# Editing a Nanobody Against an HPt Domain-Containing Protein, Round by Round

The target is an HPt domain-containing protein from Acidobacteriota; the sequence shown may be one domain of it.

Target sequence: MATDPDSGLRGEDPADSRLDLDVMDQLLGLDDGEVGLLEEMLGLYKEDTPGRIEAIGVALAEGDMAEMADVAHAVKGSAGTMGAPKVRAVAALLEGGGRQGKWEAPAGELLERLKAAYGESVAALEAFVAARKAG

Starting nanobody, numbered sequentially along the chain: QVQLQESGGGLVQAGGSLRLSCAASGNTSDLVLTGWYRQAPGKEREFVAGIVRTKTRYADSVKGRFTISRDNAKNTVYLQMNSLKPEDTAVYYCAALGFDDANIYWGQGTQVTVSS

The predicted pose of the binder on its target:
């Protein structure tokens, strides 16, 4: 049997892990295959999410775990809506840590991962929109 | 959770008008899209009109004839349908998208029948 040259690519699979393609299909389907709705929603995501990430950091510094978890819950929800699975996953870990004391990693580390995942998600969403406007 | 209730469908002659209503209840502060879709027999569901935050959008086939509006005090979105044509015959569904809860909410649909 021939060796599958793609077997080494699963660890390098940021497009699959950056966007949930079922969510992308759902959003396109709501707009008859057009990207206009997705583009408007990406605008909202970019307007709201940086301030929410900052608010998580402030709440952590003040020891306000309930507020931190509430804001993380909102980030988790909007990331799910936008098909950003890494952002959703890290936000869920922050929420769980804040509500239940079950920390997968230190809160500061999770916050830095959230910032990075957010940046990655925006780049992927912008590329997705741009590709479909060019086609 | 959000629940959507449509009303205002019915039978109307071509050239006539109808106004559809979609009343939302529950936690409505998170809705980013509220809009109308329709599905004619044997066809795929299609977008008709929507409000994304404050911006309205219309399918080309209804521009100039249909108007979407919102009454925030009543948590109700309206679709005013004028100059109706037989090809507007469909089940009309209200839909809403919760930005922070990642859910799409659908009403049960209301029949609009435009006779010639």
């Amino acid at each position: 049997m021939a060796t599958d040259p793609d077997s080494g690519l699963r660890g390098e699979d940021p497009a699959d892990s950056r966007l949930d393609l079922d969510v992308m299909d759902q959003l396109l389907g709501l707009d008859d295959g057009e990207v206009g709705l997705l583009e408007e929603m990406l605008g909202l995501y970019k307007e709201d999410t940086p301030g929410r990430i900052e608010a998580i950091g402030v709440a952590l510094a003040e020891g306000d775990m309930a507020e931190m978890a509430d804001v993380a819950h909102a980030v988790k929800g909007s990331a799910g809506t936008m098909g950003a699975p890494k952002v959703r996953a890290v936000a869920a870990l922050l929420e769980g840590g804040g509500r239940q004391g079950k920390w997968e990693a230190p809160a500061g580390e999770l916050l830095e991962r959230l910032k990075a995942a957010y940046g990655e998600s925006v780049a992927a969403l912008e590329a997705f929109v741009a590709a479909r406007k060019a086609g | 959770q959000v629940q959507l209730q449509e009303s205002g469908g019915g039978l109307v002659q071509a050239g006539g008008s109808l106004r559809l209503s979609c009343a939302a209840s529950g936690n409505t502060s998170d809705l980013v899209l509220t809009g109308w879709y329709r599905q004619a027999p044997g066809k795929e569901r299609e977008f008709v009109a929507g409000i994304v935050r404050t911006k309205t959008r219309y399918a080309d086939s209804v521009k100039g004839r249909f108007t979407i509006s919102r009454d925030n005090a009543k948590n109700t979105v309206y679709l005013q349908m004028n100059s109706l044509k037989p090809e507007d015959t469909a089940v009309y569904y209200c839909a809403a998208l919760g930005f922070d809860d990642a859910n799409i909410y659908w009403g049960q649909g209301t029949q609009v029948t435009v006779s010639s």

The structures and the binding effects described here are all computed by a model, not measured in a laboratory.

## Round 1: R53K and G98E

Each round edits the current lead, meaning the best design so far, which at this point is the starting nanobody. What happens if R53K and G98E are made together? In CDR2, R53 packs against the target's L44. In CDR3, G98 makes a backbone hydrogen bond to the target's T81.

Predicted binding is unchanged, so the current lead stays as it is. K53 keeps L44 and adds a salt bridge with the target's E47, while E98 loses the hydrogen bond and has only slight contact with T81. The gain and the loss may cancel, but the pair cannot show each edit's share.

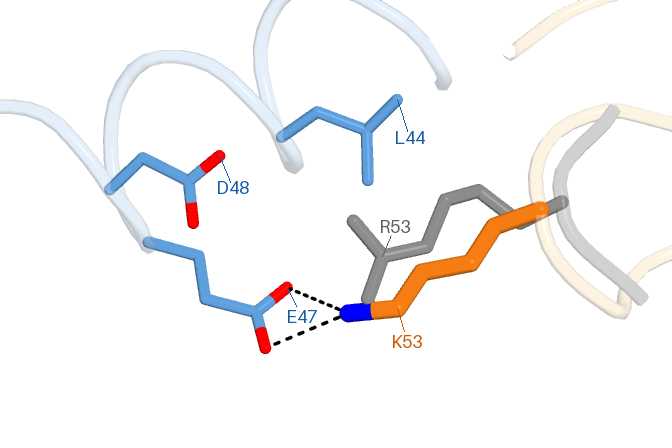
R53K, with the old side chain in gray, the new one in orange and the target's L44, E47 and D48 in blue. Dashes in these pictures mark polar contacts in a single prediction; the text goes by what most predictions agree on, which may be fewer bonds.

## Round 2: L33F and L97E

What do L33F in CDR1 and L97E in CDR3 do to the current lead? L33 packs on the target's L37, and L97 packs on the target's M41 and T81.

Predicted binding is reduced, and neither edit is kept. F33 still packs on L37, but E97 makes only weak contact with the target's L27, L30, M41 and T81, and the binder's G98 loses its hydrogen bond to T81. A charged glutamate probably suits these largely hydrophobic neighbors poorly, though L33F could also contribute.

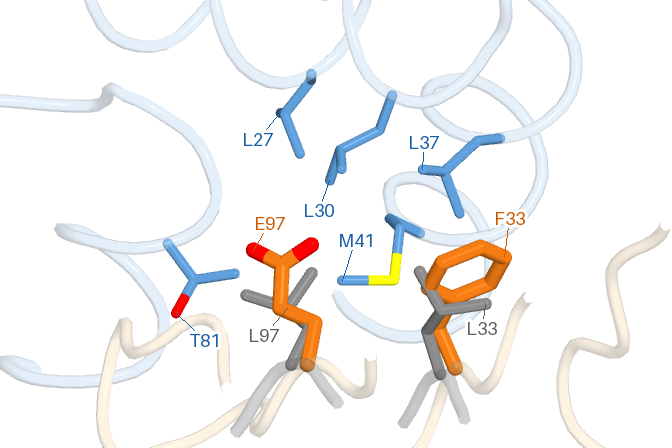
L33F and L97E, with the target's L27, L30, L37, M41 and T81.

## Round 3: F99W

How does the current lead respond to F99W, in the middle of CDR3? F99 packs on the target's L44, Y45, S78, T81 and M82, and its backbone hydrogen-bonds to T81.

The edit is predicted to strengthen binding, and W99 is carried forward in the new lead. It keeps every one of those contacts, also packs on the target's M41, and gains a hydrogen bond to D48. The likely reason is that tryptophan is a larger aromatic than phenylalanine and has a polar group that can hydrogen-bond.

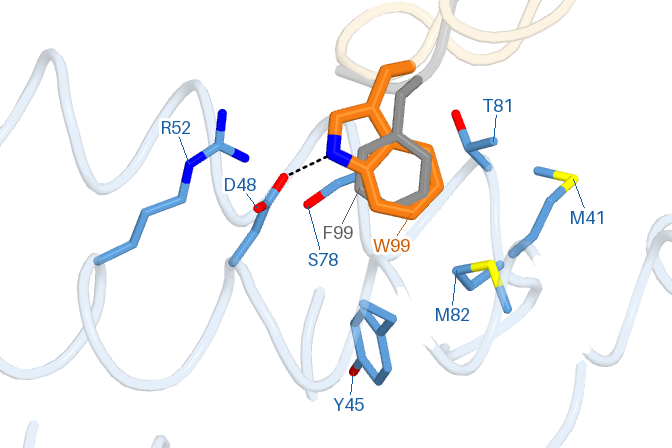
F99W, with the target's M41, Y45, D48, R52, S78, T81 and M82.

## Round 4: L33I

Does L33I matter, when leucine and isoleucine are so alike? In the current lead, L33 packs on the target's L37.

Predicted affinity is about the same, so L33 stays. I33 packs on the target's M41 and L44 instead of L37. Nearby, the binder's L97 gains L30 but loses T81, W99 loses M41, and A102 loses its packing on T81. The two side chains are similar in size and equally hydrophobic, which may be why the exchange costs little overall.

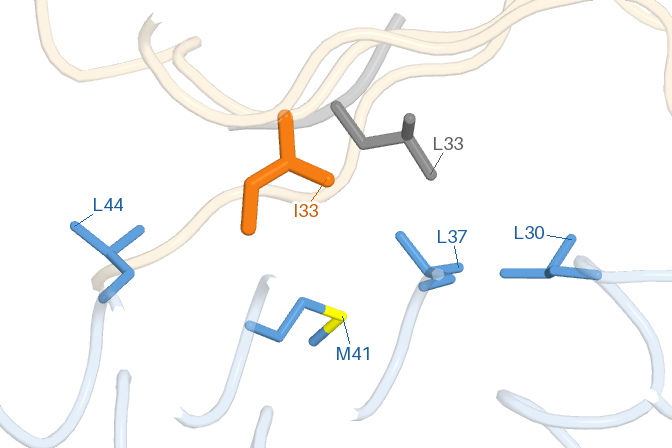
L33I, with the target's L30, L37, M41 and L44.

## Round 5: G98A

What does one added methyl group do at G98? The glycine's backbone hydrogen-bonds to the target's T81.

Predicted binding is weaker, and G98 is retained. A98 loses that hydrogen bond and is left with only slight contact with T81. The lost bond may explain the drop, but with some doubt: G98E lost it too in round 1, alongside R53K, at no net cost.

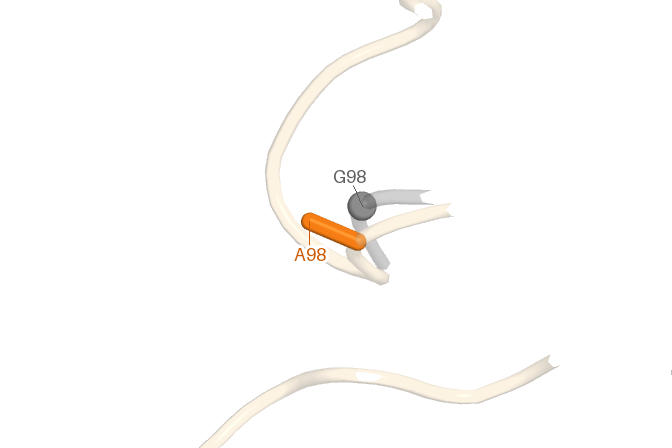
G98A, with no target residue close enough to be drawn.

## Round 6: R57Y

Can a tyrosine stand in for R57 in CDR2? The arginine packs on the target's D31, G36 and L37 and forms a salt bridge with D31.

The swap is predicted to destabilize the complex, so R57 stays in the current lead. Y57 packs on the target's G36, L37 and E40 and hydrogen-bonds to E40, but its contact with D31 is gone. Neutral tyrosine cannot replace the arginine's charge pairing with D31, which probably accounts for the loss.

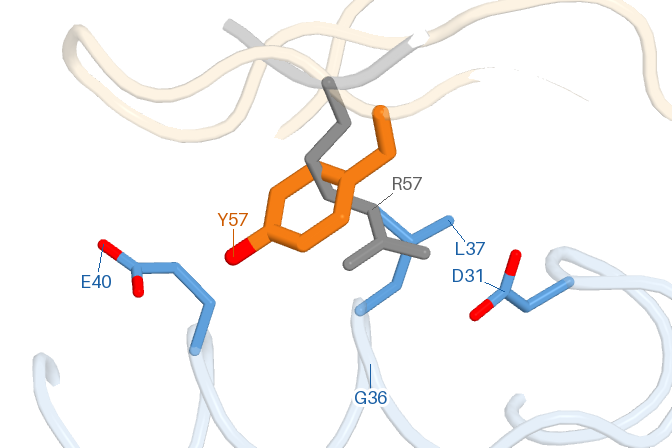
R57Y, with the target's D31, G36, L37 and E40.

## Round 7: L97F and W99F

What if two CDR3 positions both become phenylalanine, through L97F and W99F? L97 packs on the target's M41 and T81. W99 packs on M41, L44, Y45, S78, T81 and M82, with a hydrogen bond to D48 and a backbone hydrogen bond to T81.

Predicted affinity is lower, and the current lead is unchanged. F97 keeps both of its neighbors, and F99 keeps its packing and backbone bond but loses the hydrogen bond to D48. The binder's G98 also loses its bond to T81. This fits the tryptophan's advantage in round 3, though L97F may share the blame.

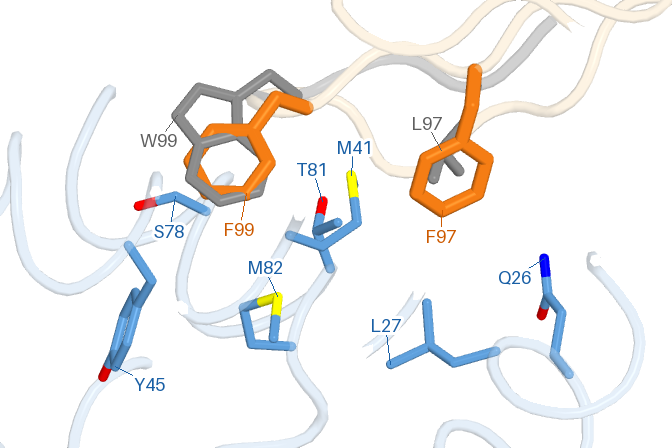
L97F and W99F, with the target's Q26, L27, M41, Y45, S78, T81 and M82.

## Round 8: R57Y and D100M

How does R57Y fare when D100M joins it? R57 packs on the target's D31, G36 and L37 and pairs with D31. In CDR3, D100 forms a salt bridge with the target's R52 and packs on A74.

Together they are predicted to weaken binding, and neither is adopted. Y57 packs on the target's G36, L37 and E40, this time without a hydrogen bond, while M100 keeps only A74. Each edit removes a charge pair. Since R57Y alone already lowered the prediction in round 6, the share due to D100M is unknown.

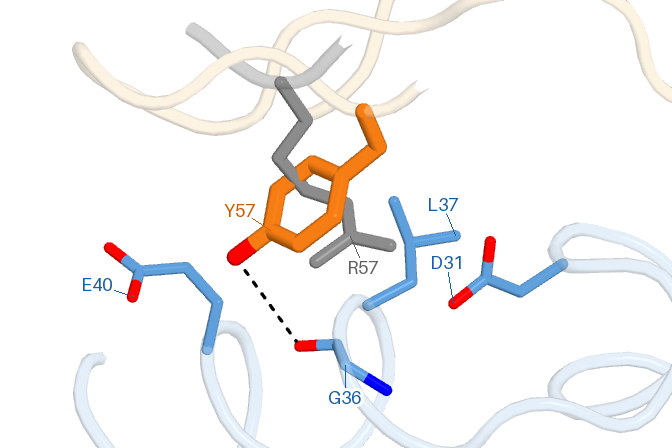
R57Y, with the target's D31, G36, L37 and E40.

## Round 9: I104L

Does a change as small as I104L register near the end of CDR3? I104 packs on the target's Q26 and L30.

Predicted binding is improved, and L104 joins W99 in the new lead. L104 touches the same two target residues. Elsewhere, the binder's V52 gains the target's M41 while W99 loses it. These contacts don't explain the gain; a slightly better fit of leucine's shape is possible but not shown.

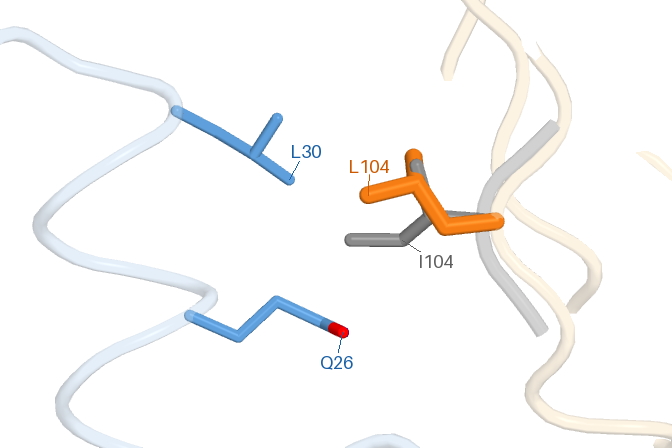
I104L, with the target's Q26 and L30.

## Round 10: L33I and W99T

What becomes of the current lead with L33I and W99T? L33 packs on the target's L37. W99 packs on L44, Y45, S78, T81 and M82, with hydrogen bonds to D48 and, through its backbone, to T81.

Predicted binding is far weaker, so both original residues stay. I33 has no lasting contact with the target, and T99 retains only a backbone-to-backbone hydrogen bond with S78. Threonine is probably too small to replace the tryptophan's broad packing. L33I alone made no difference in round 4, which points toward W99T without proving it, as the lead has since changed.

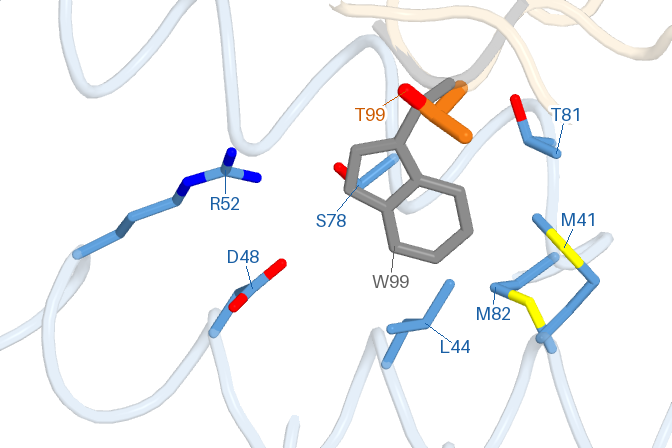
W99T, with the target's M41, L44, D48, R52, S78, T81 and M82.

## Round 11: R53T

Is the charge at R53 needed? In the current lead, this arginine packs on the target's L44 and forms a salt bridge with E47.

With R53T, predicted binding is unchanged, and the lead keeps its arginine. T53 still packs on L44 but has no charge to pair with E47. That salt bridge therefore seems to add little net benefit in this lead.

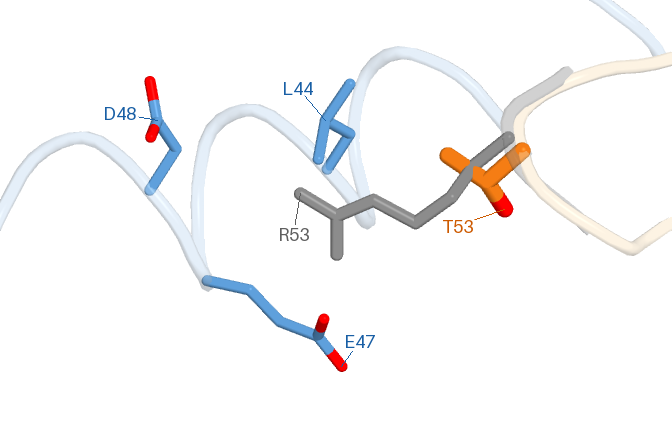
R53T, with the target's L44, E47 and D48.

## Round 12: D100S

And the charge at D100? It forms a salt bridge with the target's R52, and the side chain packs on A74.

D100S leaves predicted affinity about where it was, so D100 remains. S100 makes only faint contact with the target's G77, S78 and T81, and the binder's L104 no longer packs on Q26. As at position 53, an exposed charge pair may bring little net gain.

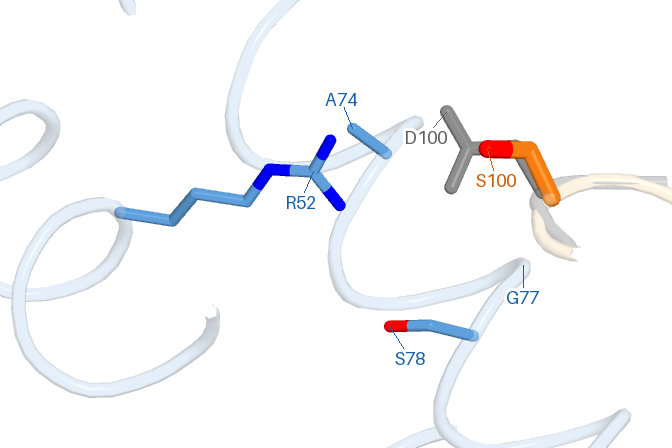
D100S, with the target's R52, A74, G77 and S78.

## Round 13: R57Y

Does R57Y behave differently now that the current lead carries L104 as well as W99? R57 again packs on the target's D31, G36 and L37 and pairs with D31.

This time predicted binding is unchanged, and R57 is kept. Y57 packs on the target's L37 and E40 and hydrogen-bonds to E40. The binder's K55 gains a salt bridge with E40 and W99 regains M41, though A102 loses its backbone hydrogen bond to T81. The new contacts may make up for losing the charge pair with D31.

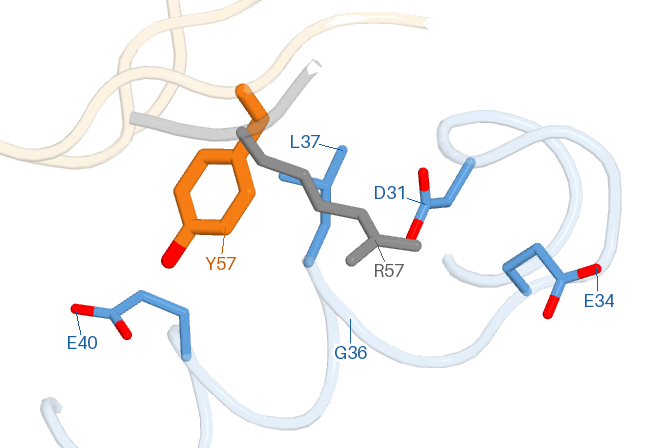
R57Y, with the target's D31, E34, G36, L37 and E40.

## Round 14: V32F

Would a larger side chain at V32, in CDR1, make better use of the surface? The valine packs on the target's L44.

V32F makes no real difference to predicted binding, and V32 stays. F32 reaches the target's M41, L44 and T81, but the binder's V52 loses its contacts with E40 and M41. The bulkier aromatic's gains are perhaps offset by such losses.

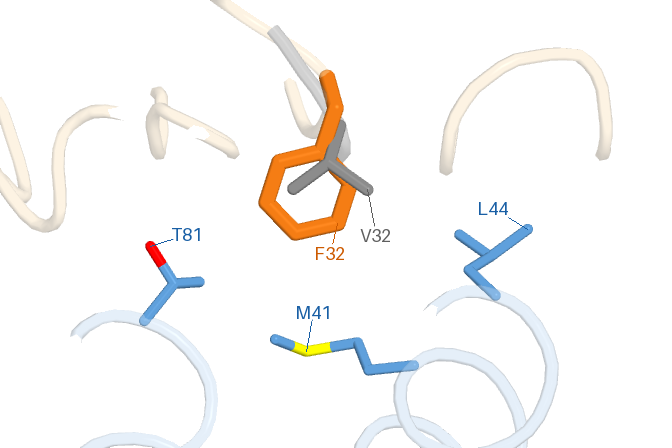
V32F, with the target's M41, L44 and T81.

## Round 15: T34N and A102S

What do T34N in CDR1 and A102S in CDR3 do together? T34 has no lasting contact with the target. A102 packs on the target's T81 and makes a backbone hydrogen bond to it.

The pair is predicted to stabilize the complex, and both edits enter the new lead. N34 still doesn't touch the target. S102 keeps the backbone bond, and its side chain adds hydrogen bonds to T81 and to the backbones of G77 and T81. The serine's hydroxyl, which alanine lacks, is the likelier source of the gain, but T34N was not tested apart.

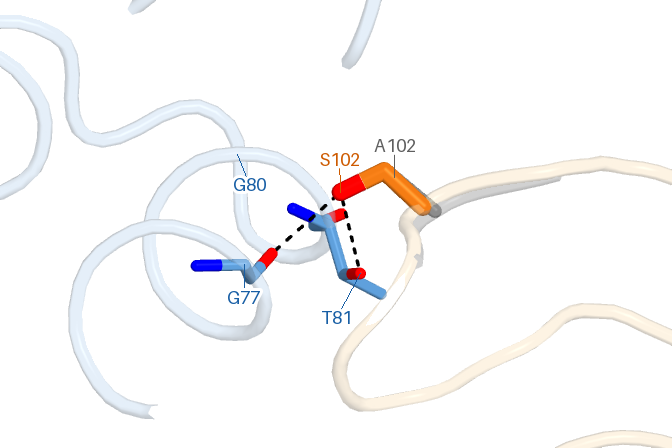
A102S, with the target's G77, G80 and T81.

## Round 16: G98A and L104Y

How does the current lead take G98A and L104Y? G98 makes its backbone hydrogen bond to the target's T81, and L104 packs on L30.

Predicted binding is sharply reduced, and both edits are dropped. Yet A98 keeps its hydrogen bond, and Y104 keeps L30 while its side chain bonds to the backbone of Q26. Losses appear elsewhere: the binder's R53 no longer bonds to E40, and V52 leaves L37. Tyrosine's extra bulk may disturb the fit, but G98A could contribute, as it did harm alone in round 5.

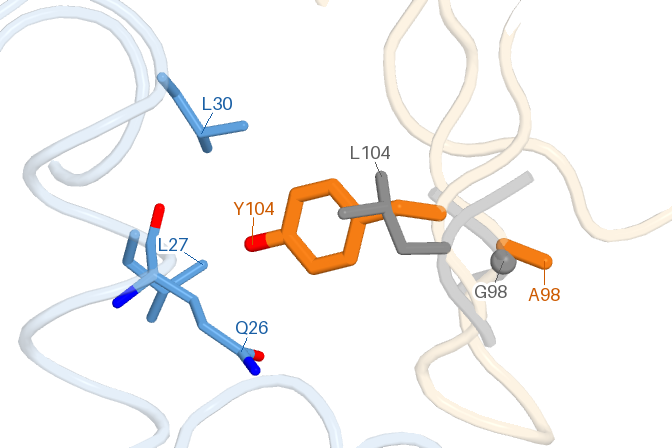
G98A and L104Y, with the target's Q26, L27 and L30.

## Round 17: R57Y

What does R57Y do in the lead that now carries S102? Here R57 packs on the target's D31, E34 and L37, pairs with D31, and its side chain also hydrogen-bonds to D31's backbone.

The edit is predicted to weaken binding severely, so R57 stays. Y57 packs on the target's G36, L37 and E40 and hydrogen-bonds to E40, much as in round 13. Losing the arginine's charge beside acidic D31 and E34 probably hurts, but the contacts don't fully explain why the cost is so much larger here.

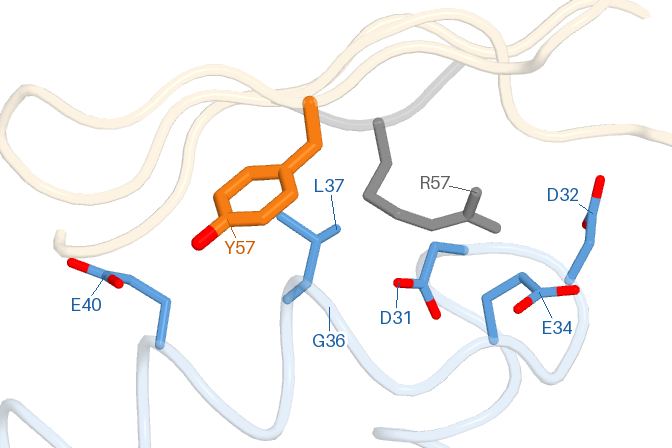
R57Y, with the target's D31, D32, E34, G36, L37 and E40.

The best design overall is the lead from round 15, which carries F99W, I104L, T34N and A102S. Its predicted binding is far stronger than that of the starting nanobody.

Final nanobody: QVQLQESGGGLVQAGGSLRLSCAASGNTSDLVLNGWYRQAPGKEREFVAGIVRTKTRYADSVKGRFTISRDNAKNTVYLQMNSLKPEDTAVYYCAALGWDDSNLYWGQGTQVTVSS

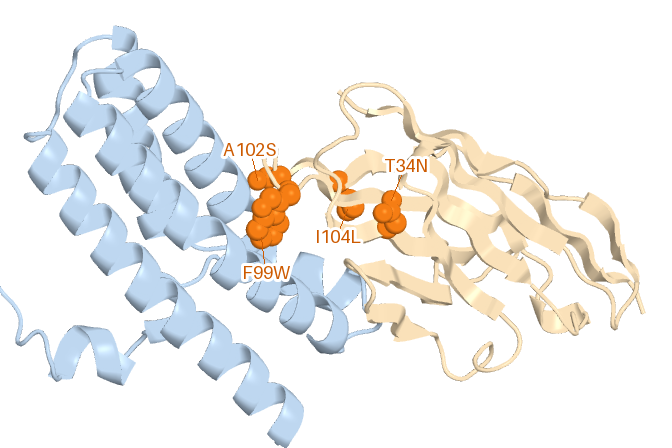
The whole final complex, with the target in pale blue, the binder in pale orange and the side chains that differ from the start as orange spheres.

## What this target wants from a binder

The predictions favor a CDR3 built around a large aromatic at position 99. Tryptophan improves on phenylalanine there, packing across the target's L44, Y45, S78, T81 and M82 and hydrogen-bonding to D48. Small threonine came with a severe loss, though L33I was present too.

Position 104 favors leucine beside the target's L30; tyrosine did badly, but only together with G98A. Position 102 appears to favor a small side chain that can hydrogen-bond near G77 and T81, with the caution that serine arrived alongside T34N. Glycine is the safest choice at 98: alanine was harmful alone, while glutamate was tolerated alongside R53K. At 97, leucine is the sensible default, since glutamate and phenylalanine each appeared in a weaker pair.

In CDR2, arginine at 57 suits the acidic patch around the target's D31 and E34. Tyrosine never improved on it, and its predicted cost ranged from nothing to severe. Positions 53 and 100 are more forgiving: threonine and serine, respectively, changed little, despite each losing a salt bridge. In CDR1, 32 and 33 favor hydrophobic side chains, with some freedom in which one.

What to avoid, then, is shrinking the aromatic at 99, giving up the positive charge at 57 without good reason, or placing a charge at 97 against the target's hydrophobic surface.